The binder covers a mixed surface on its target, a nitroreductase from Actinomycetota (possibly one domain of it): greasy patches, an exposed strand edge and several basic side chains.

Target sequence: MSGVHHAVLKASGWRVAKRIGGMPVLELTTVGSRSGARRTVVLSAPIVEGERIILVASRGGADRDPAWYRNLVANPRVEVTRGRTTACMVARTANPAERAVLWDRVVAAYGGYATYQGRTEREIPLVICEPCGAGAGDPAG

Starting binder, a 78-residue helical minibinder: QEFFDFSESEDAEEAGEQLLHFAETLLEQSDDKEKAIFEIFDRIQEIQDQFYDLEENDGQDLALIRFVAARLEAVEQQ

Structure prediction before any mutation:
């Protein structure tokens, strides 16, 4: 089963998921903090406002930040793929005032984030992604 | 529900196959499909973090993860 199943999956031409649990789904590509290699993960985004995207570095409430968060702290230029469009974005951690405003909205999008926060003493970071600036590799025009 | 420990896997392909098996089993056996979907998505996050920096990760785990995510979306839309 697994070998044949694997081959069928690779051949099928899969579509990227757009939503799970009512939240948009996207792919985040970061540069590995130790390896320098580009790595892509599938994430949900509880808040998408125009070109601004909010991510939650919850790791299911584990006591350590996820690797993708550590990578973007070290190298904040990331790529976000939504559907078939990949955009350059700059990612940063929400400051305490921003987090206080955003947290209720994050939990409203998916109540499980409150559960994750309850599992750990670390304050789960919120990540704000915004488009790269004009001089950051924008195409001409 | 039985906990899957991906730390026993030595490569991303095996971990991805274990994730797919876990997802299919949980969706088939669960009385609460929404709970199953969230559980599977939590496991996607764990496997991505576990294999994030492995030098032997050639992207085939990403193909399996994309497939599982697309399947979750399809189940939820029903």
């Amino acid at each position: 089963m697994s070998g044949v199943h694997h081959a069928v999956l690779k051949a099928s031409g899969w579509r990227v998921a757009k939503r799970i649990g009512g939240m948009p789904v996207l792919e985040l590509t970061t540069v590995g903090s130790r390896s320098g290699a580009r790595r892509t993960v599938v994430l949900s985004a509880p808040i998408v406002e125009g070109e601004r995207i909010i991510l939650v570095a919850s790791r299911g409430g584990a006591d350590r930040d996820p690797a993708w968060y550590r990578n973007l702290v070290a190298n904040p230029r990331v790529e976000v793929t939504r559907g078939r469009t990949t955009a350059c974005m700059v990612a940063r951690t929400a400051n305490p005032a921003e987090r206080a405003v955003l947290w209720d909205r994050v939990v409203a999008a998916y109540g499980g984030y409150a559960t994750y926060q309850g599992r750990t003493e670390r304050e789960i970071p919120l990540v704000i992604c915004e488009p790269c600036g004009a001089g950051a590799g924008d195409p001409a025009g | 529900q039985e906990f899957f420990d991906f730390s026993e896997s030595e490569d991303a392909e095996e971990a991805g196959e274990q994730l797919l098996h876990f997802a299919e089993t949980l969706l088939e056996q669960s009385d609460d499909k929404e709970k199953a979907i969230f559980e599977i998505f939590d496991r996607i996050q764990e496997i991505q973090d576990q294999f994030y920096d492995l030098e032997e990760n050639d992207g085939q785990d990403l193909a399996l993860i994309r497939f599982v995510a697309a399947r979750l979306e399809a189940v939820e839309q029903q």

On the target, the site joins the helix around H5 to K10, the loop from W14 to M23, the strand from R39 to S44, and a basic patch at R59 and R70. The binder's helix 2 lies along much of this. F38 and F41 cover greasy and loop residues, Q45 and Q48 hydrogen-bond to the backbone of V42, and D49 forms a salt bridge with R59. Helix 3 adds L62, L64, I65 and F67 against the strand and the first helix, while R66 pairs with E27. The structures and the binding changes described here all came from computational models; nothing was measured at the bench.

## Y52A, helix 2

Against the target, the Y52A candidate was predicted to perform better than the starting design. Y52 had packed on the target's R39, V41 and A67 and hydrogen-bonded to N71. A52 kept only slight contact with R39 and A67, while the binder's D49 gained packing on P66. The bulky, polar-tipped ring was probably not needed here. Y52A became the best design so far.

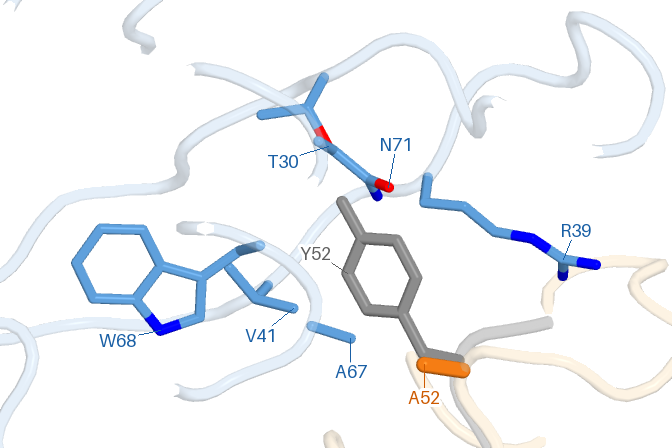
Close-up of Y52A, with the old side chain gray, the new one orange and target residues including R39, V41, A67 and N71 blue. These views use one predicted model apiece and draw its polar contacts as dashes; a bond that most other predictions lack is treated as absent in the text.

## Q45E, helix 2

According to the structural model, Q45E decreased binding relative to the best design so far. Q45's side chain had hydrogen-bonded to the backbone of the target's V42; E45 packed on L43 instead. The modelled pose shifted, and F38 lost G21, F41 lost L43 and L64 lost L9. A likely reason is that a charged carboxylate replaced a neutral amide beside a greasy strand. The substitution was dropped.

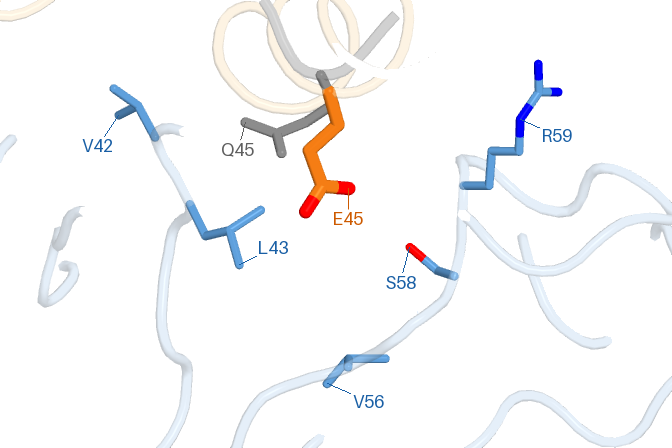
Close-up of Q45E near the target's V42, L43 and R59.

## L62R, helix 3

The binder bearing L62R was predicted to stick to the target far worse than the best design so far. L62 had packed on the target's T40. With R62 the model gave no reliable placement, so no new contacts can be read. The long, charged side chain probably suits this leucine's position poorly. The leucine stayed.

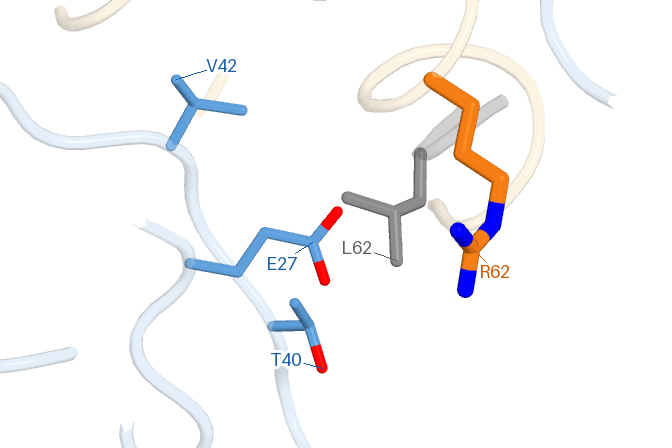
Close-up of L62R near the target's E27, T40 and V42.

## L62H, helix 3

A note on L62H: predicted binding went down, again by a large margin against the best design so far. The leucine's packing on the target's T40 was once more at stake, and the model could not settle on a trustworthy pose with H62. Histidine is smaller than arginine but still polar, which suggests that this position wants a greasy side chain. L62 was retained.

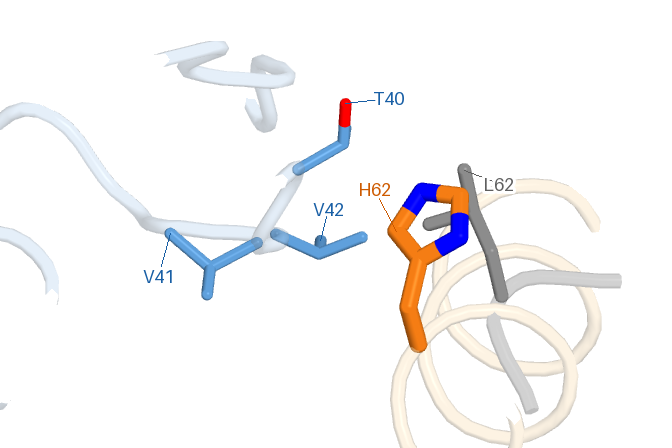
Close-up of L62H near the target's T40, V41 and V42.

## R66I, helix 3

R66I was evaluated for its effect on binding, and the computed call was strongly unfavorable against the best design so far. R66 had packed on the target's G13 and E27 and formed a salt bridge with E27. Isoleucine can make neither a salt bridge nor a side-chain hydrogen bond, so E27 was probably left without a polar partner. The complex could not be modelled with confidence, and R66 stayed.

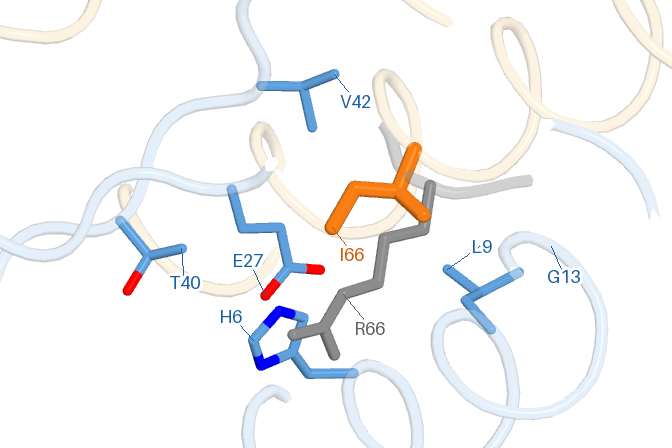
Close-up of R66I near the target's L9, G13, E27 and T40.

## E34N/Q45E, helix 2

The E34N/Q45E candidate was built from the best design so far and was predicted to be the weaker binder. E34 had made no steady contact; N34 only grazed the target's G21 and G22. E45 now hydrogen-bonded to the backbone of R59 rather than that of V42. F38 lost G21, L64 lost L9, and E73 lost its bond to the backbone of R19. Q45E alone had also been predicted to weaken binding, so it may account for the loss here, but the share due to E34N is unknown. Neither change was kept.

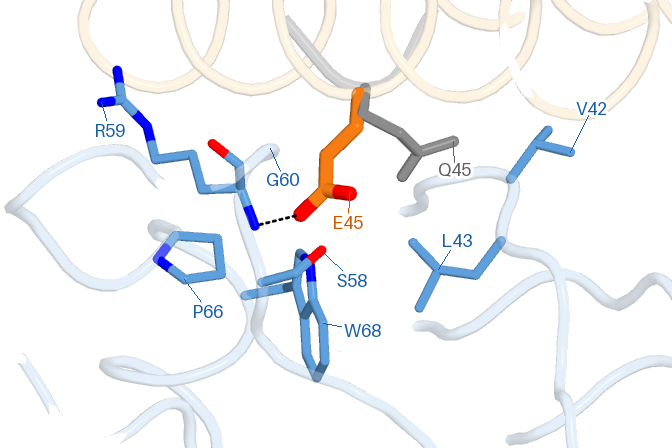
Close-up of Q45E from the E34N/Q45E pair, near the target's V42, L43 and R59.

## F38M/D49W, helix 2

Against the target, the F38M/D49W candidate was predicted to perform worse than the best design so far. M38 kept G21 and Y110, exchanging M23 for I20. W49 still packed on R59 and P66, but the salt bridge to R59 and the hydrogen bond to the backbone of A67 were gone, as was Q45's bond to the backbone of V42. Losing the negative charge beside R59 is a plausible cause, though the pair cannot be separated. Both substitutions were set aside.

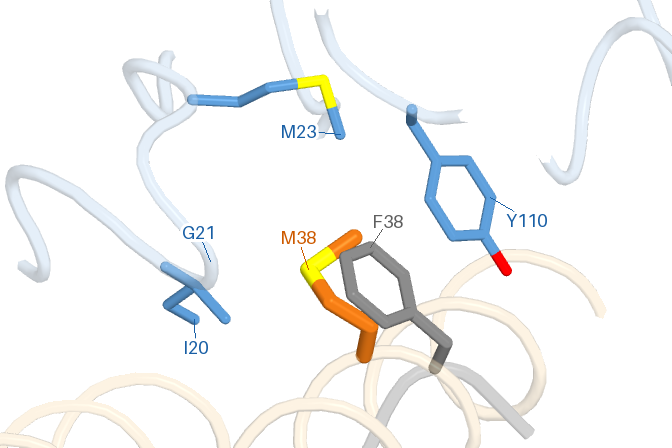
Close-up of F38M from the F38M/D49W pair, near the target's I20, G21, M23 and Y110.

## F41M/R66Q, helices 2 and 3

According to the structural model, F41M/R66Q increased binding relative to the best design so far. F41 had packed on the target's I20, V42, L43 and S44; M41 kept only I20. Q66 gave up the salt bridge with E27 but hydrogen-bonded to it and packed on it, while D49 lost P66. Glutamine can still offer E27 a polar partner, which isoleucine could not. Which substitution brought the gain is not resolved. The pair was carried forward together.

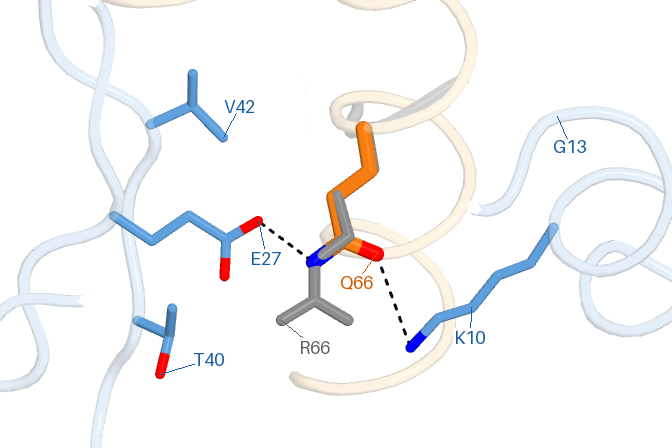
Close-up of R66Q from the F41M/R66Q pair, near the target's K10, G13 and E27.

## A63E, helix 3

The binder bearing A63E was predicted to stick to the target better than the best design so far. A63 had packed on the target's K10; E63 packed on W14 instead. Nearby, A70 also came to rest on W14, and E17 gained packing and a hydrogen bond at H5. The longer side chain probably offers more surface to W14 than alanine could. A63E joined the best design so far.

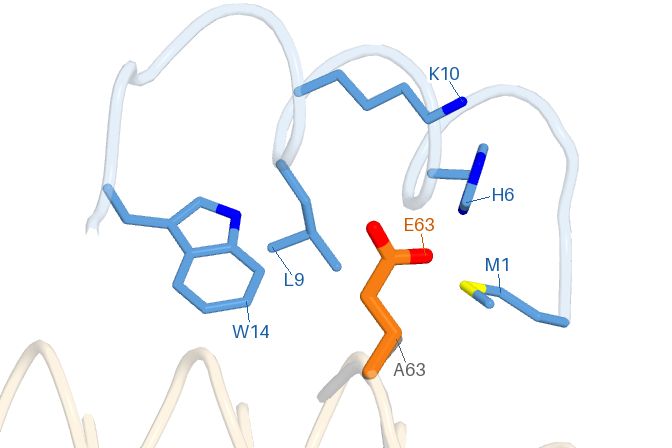
Close-up of A63E near the target's H6, L9, K10 and W14.

## E55D/F67W, loop and helix 3

A note on E55D/F67W: predicted binding went down, and by a lot, against the best design so far. E55 had only brushed the target's S35 and R39, whereas F67 had packed on L9 and W14. No dependable pose emerged for the pair. The larger indole may not fit where the phenyl ring did, but E55D changed at the same time, so the cause stays open. Neither was carried forward.

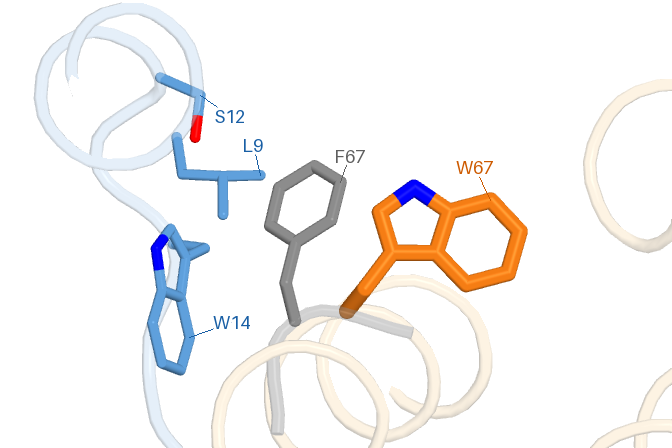
Close-up of F67W from the E55D/F67W pair, laid onto the earlier design's pose near the target's L9, S12 and W14.

## K35D, helix 2

K35D was evaluated for its effect on binding, and the predicted call was strongly unfavorable against the best design so far. K35 had no steady target contact, and D35 only skimmed Y110. The model lost contacts elsewhere: E17 with H5, D53's salt bridge with R70, and L54's backbone hydrogen bond to R39. The substitution reverses a charge, but the local contacts do not explain so large a drop. K35 was kept.

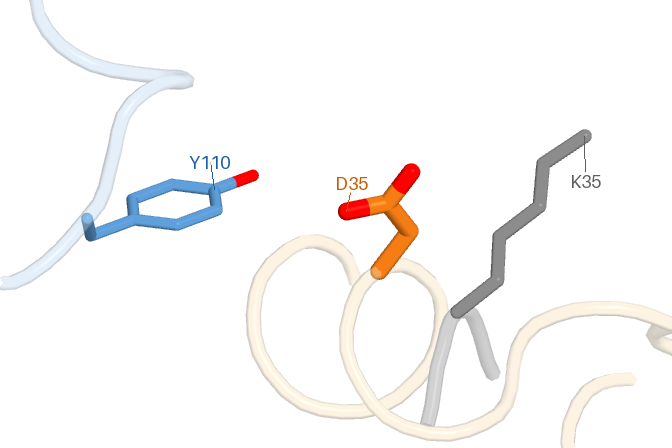
Close-up of K35D near the target's Y110.

## F67N, helix 3

The F67N candidate was built from the best design so far, and toward the target it was predicted to be much the weaker binder. F67 had packed on the target's L9 and W14. N67 is small and polar, so it probably cannot replace that greasy, aromatic contact. The model offered no pose worth interpreting, and the phenylalanine remained.

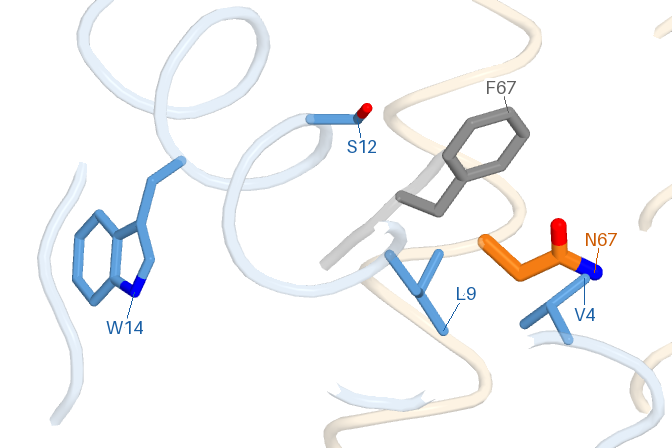
Close-up of F67N near the target's V4, L9, S12 and W14.

## E39V, helix 2

Against the target, the E39V candidate was predicted to perform about on par with the best design so far. Neither E39 nor V39 made a steady contact with the target, which fits the absence of a clear change. With nothing gained, the glutamate was left in place.

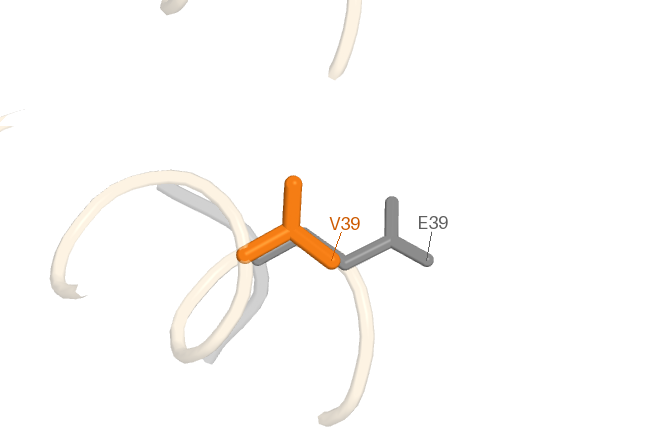
Close-up of E39V, with no target residue close enough to be drawn.

## D58R, loop

According to the structural model, D58R sharply decreased binding relative to the best design so far. D58 sits in the loop before helix 3 and had no steady target contact. R58 reverses its charge, and the predicted complex was too uncertain to read. The contacts give no reason for the loss. D58 stayed.

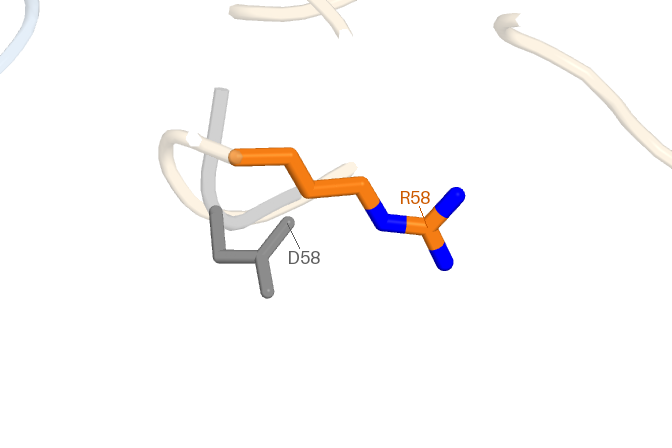
Close-up of D58R, with no target residue close enough to be drawn.

## D49L, helix 2

The binder bearing D49L was predicted to stick to the target far worse than the best design so far. D49 had formed a salt bridge with the target's R59, packed on R59 and P66, and hydrogen-bonded to the backbone of A67. Leucine has neither the charge nor the polarity for those bonds, the likeliest reason for the drop. Its pose was not reliable, and the aspartate was kept.

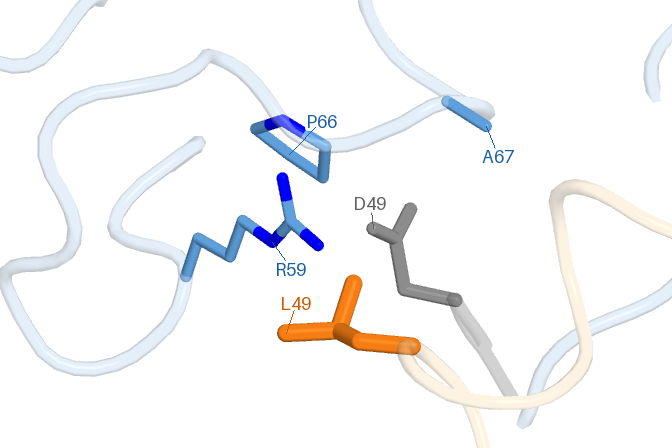
Close-up of D49L near the target's R59, P66 and A67.

## E13K, helix 1

A note on E13K: predicted binding went down against the best design so far. E13 had only touched the target's S2, and K13 only touched G3. E17 lost its packing on H5, and Q48 lost its packing on V42. The charge was reversed, but these small changes leave the cause uncertain. E13 was retained.

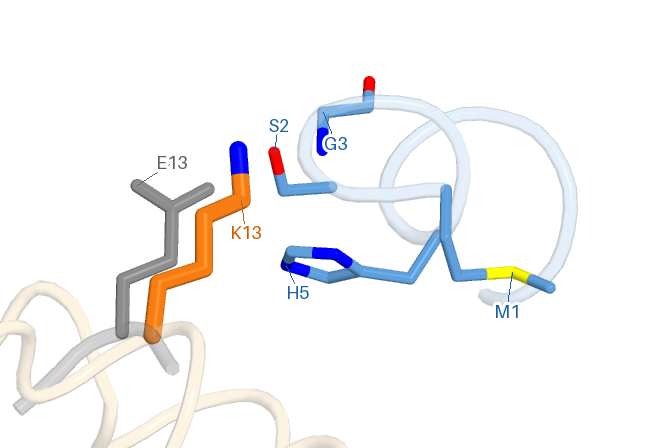
Close-up of E13K near the target's M1, S2, G3 and H5.

## E73D, helix 3

E73D was evaluated for its effect on binding, and the modelled call was unfavorable against the best design so far. E73 had packed on the target's A17 and hydrogen-bonded to the backbone of K18 and R19. D73 kept A17 and K18 and gained a salt bridge with R15, but lost R19; E63 also lost W14, and E17 its bond to H5. The shorter side chain probably holds this loop less completely. E73 stayed.

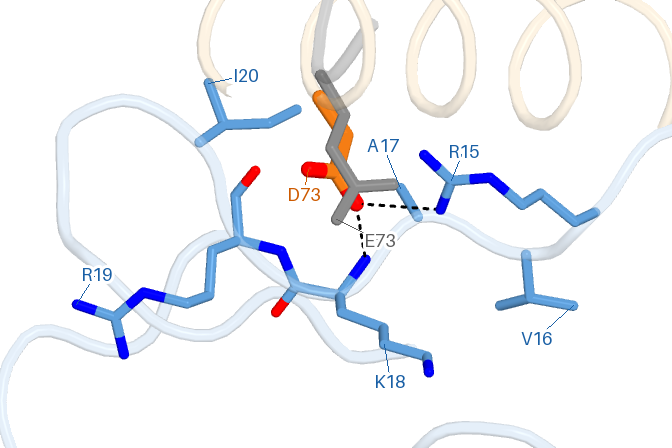
Close-up of E73D near the target's R15, A17, K18 and R19.

## The final design

The best design overall carries Y52A, F41M, R66Q and A63E, and is predicted to bind far better than the starting one.

Final binder: QEFFDFSESEDAEEAGEQLLHFAETLLEQSDDKEKAIFEIMDRIQEIQDQFADLEENDGQDLELIQFVAARLEAVEQQ

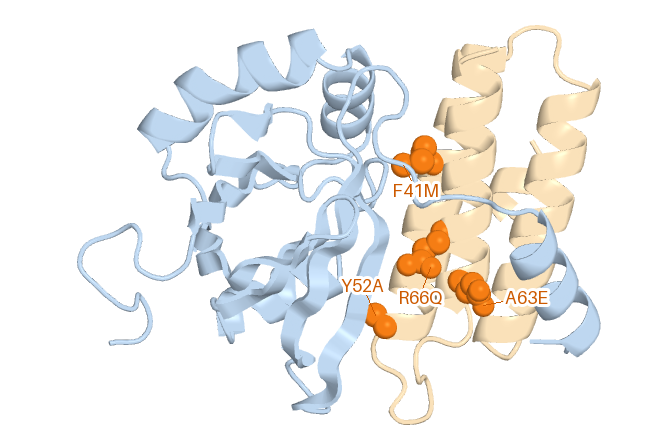
The whole final complex, with the target pale blue, the binder pale orange and the side chains that differ from the start shown as orange spheres.

## What this target wants from a binder

The predictions favor a greasy side chain at 62, facing the target's T40, and phenylalanine at 67, against L9 and W14. Asparagine fared badly at 67; tryptophan did too, though only alongside another change. Position 49 favors aspartate, whose negative charge meets R59. Position 45 favors a neutral glutamine that can reach the backbone of V42, and position 73 favors glutamate over the shorter aspartate at the loop from A17 to R19.

At 66, a polar partner for E27 looks important: isoleucine did badly, while glutamine was accepted in a pair that improved the prediction. Whether glutamine beats arginine, or methionine beats phenylalanine at 41, remains unresolved. Alanine is favored over tyrosine at 52, and glutamate over alanine at 63, where it meets W14.

Charge reversals at 13, 35 and 58 are best avoided, even though those residues barely contact the target or do not touch it at all. Position 39 appears tolerant, at least of valine.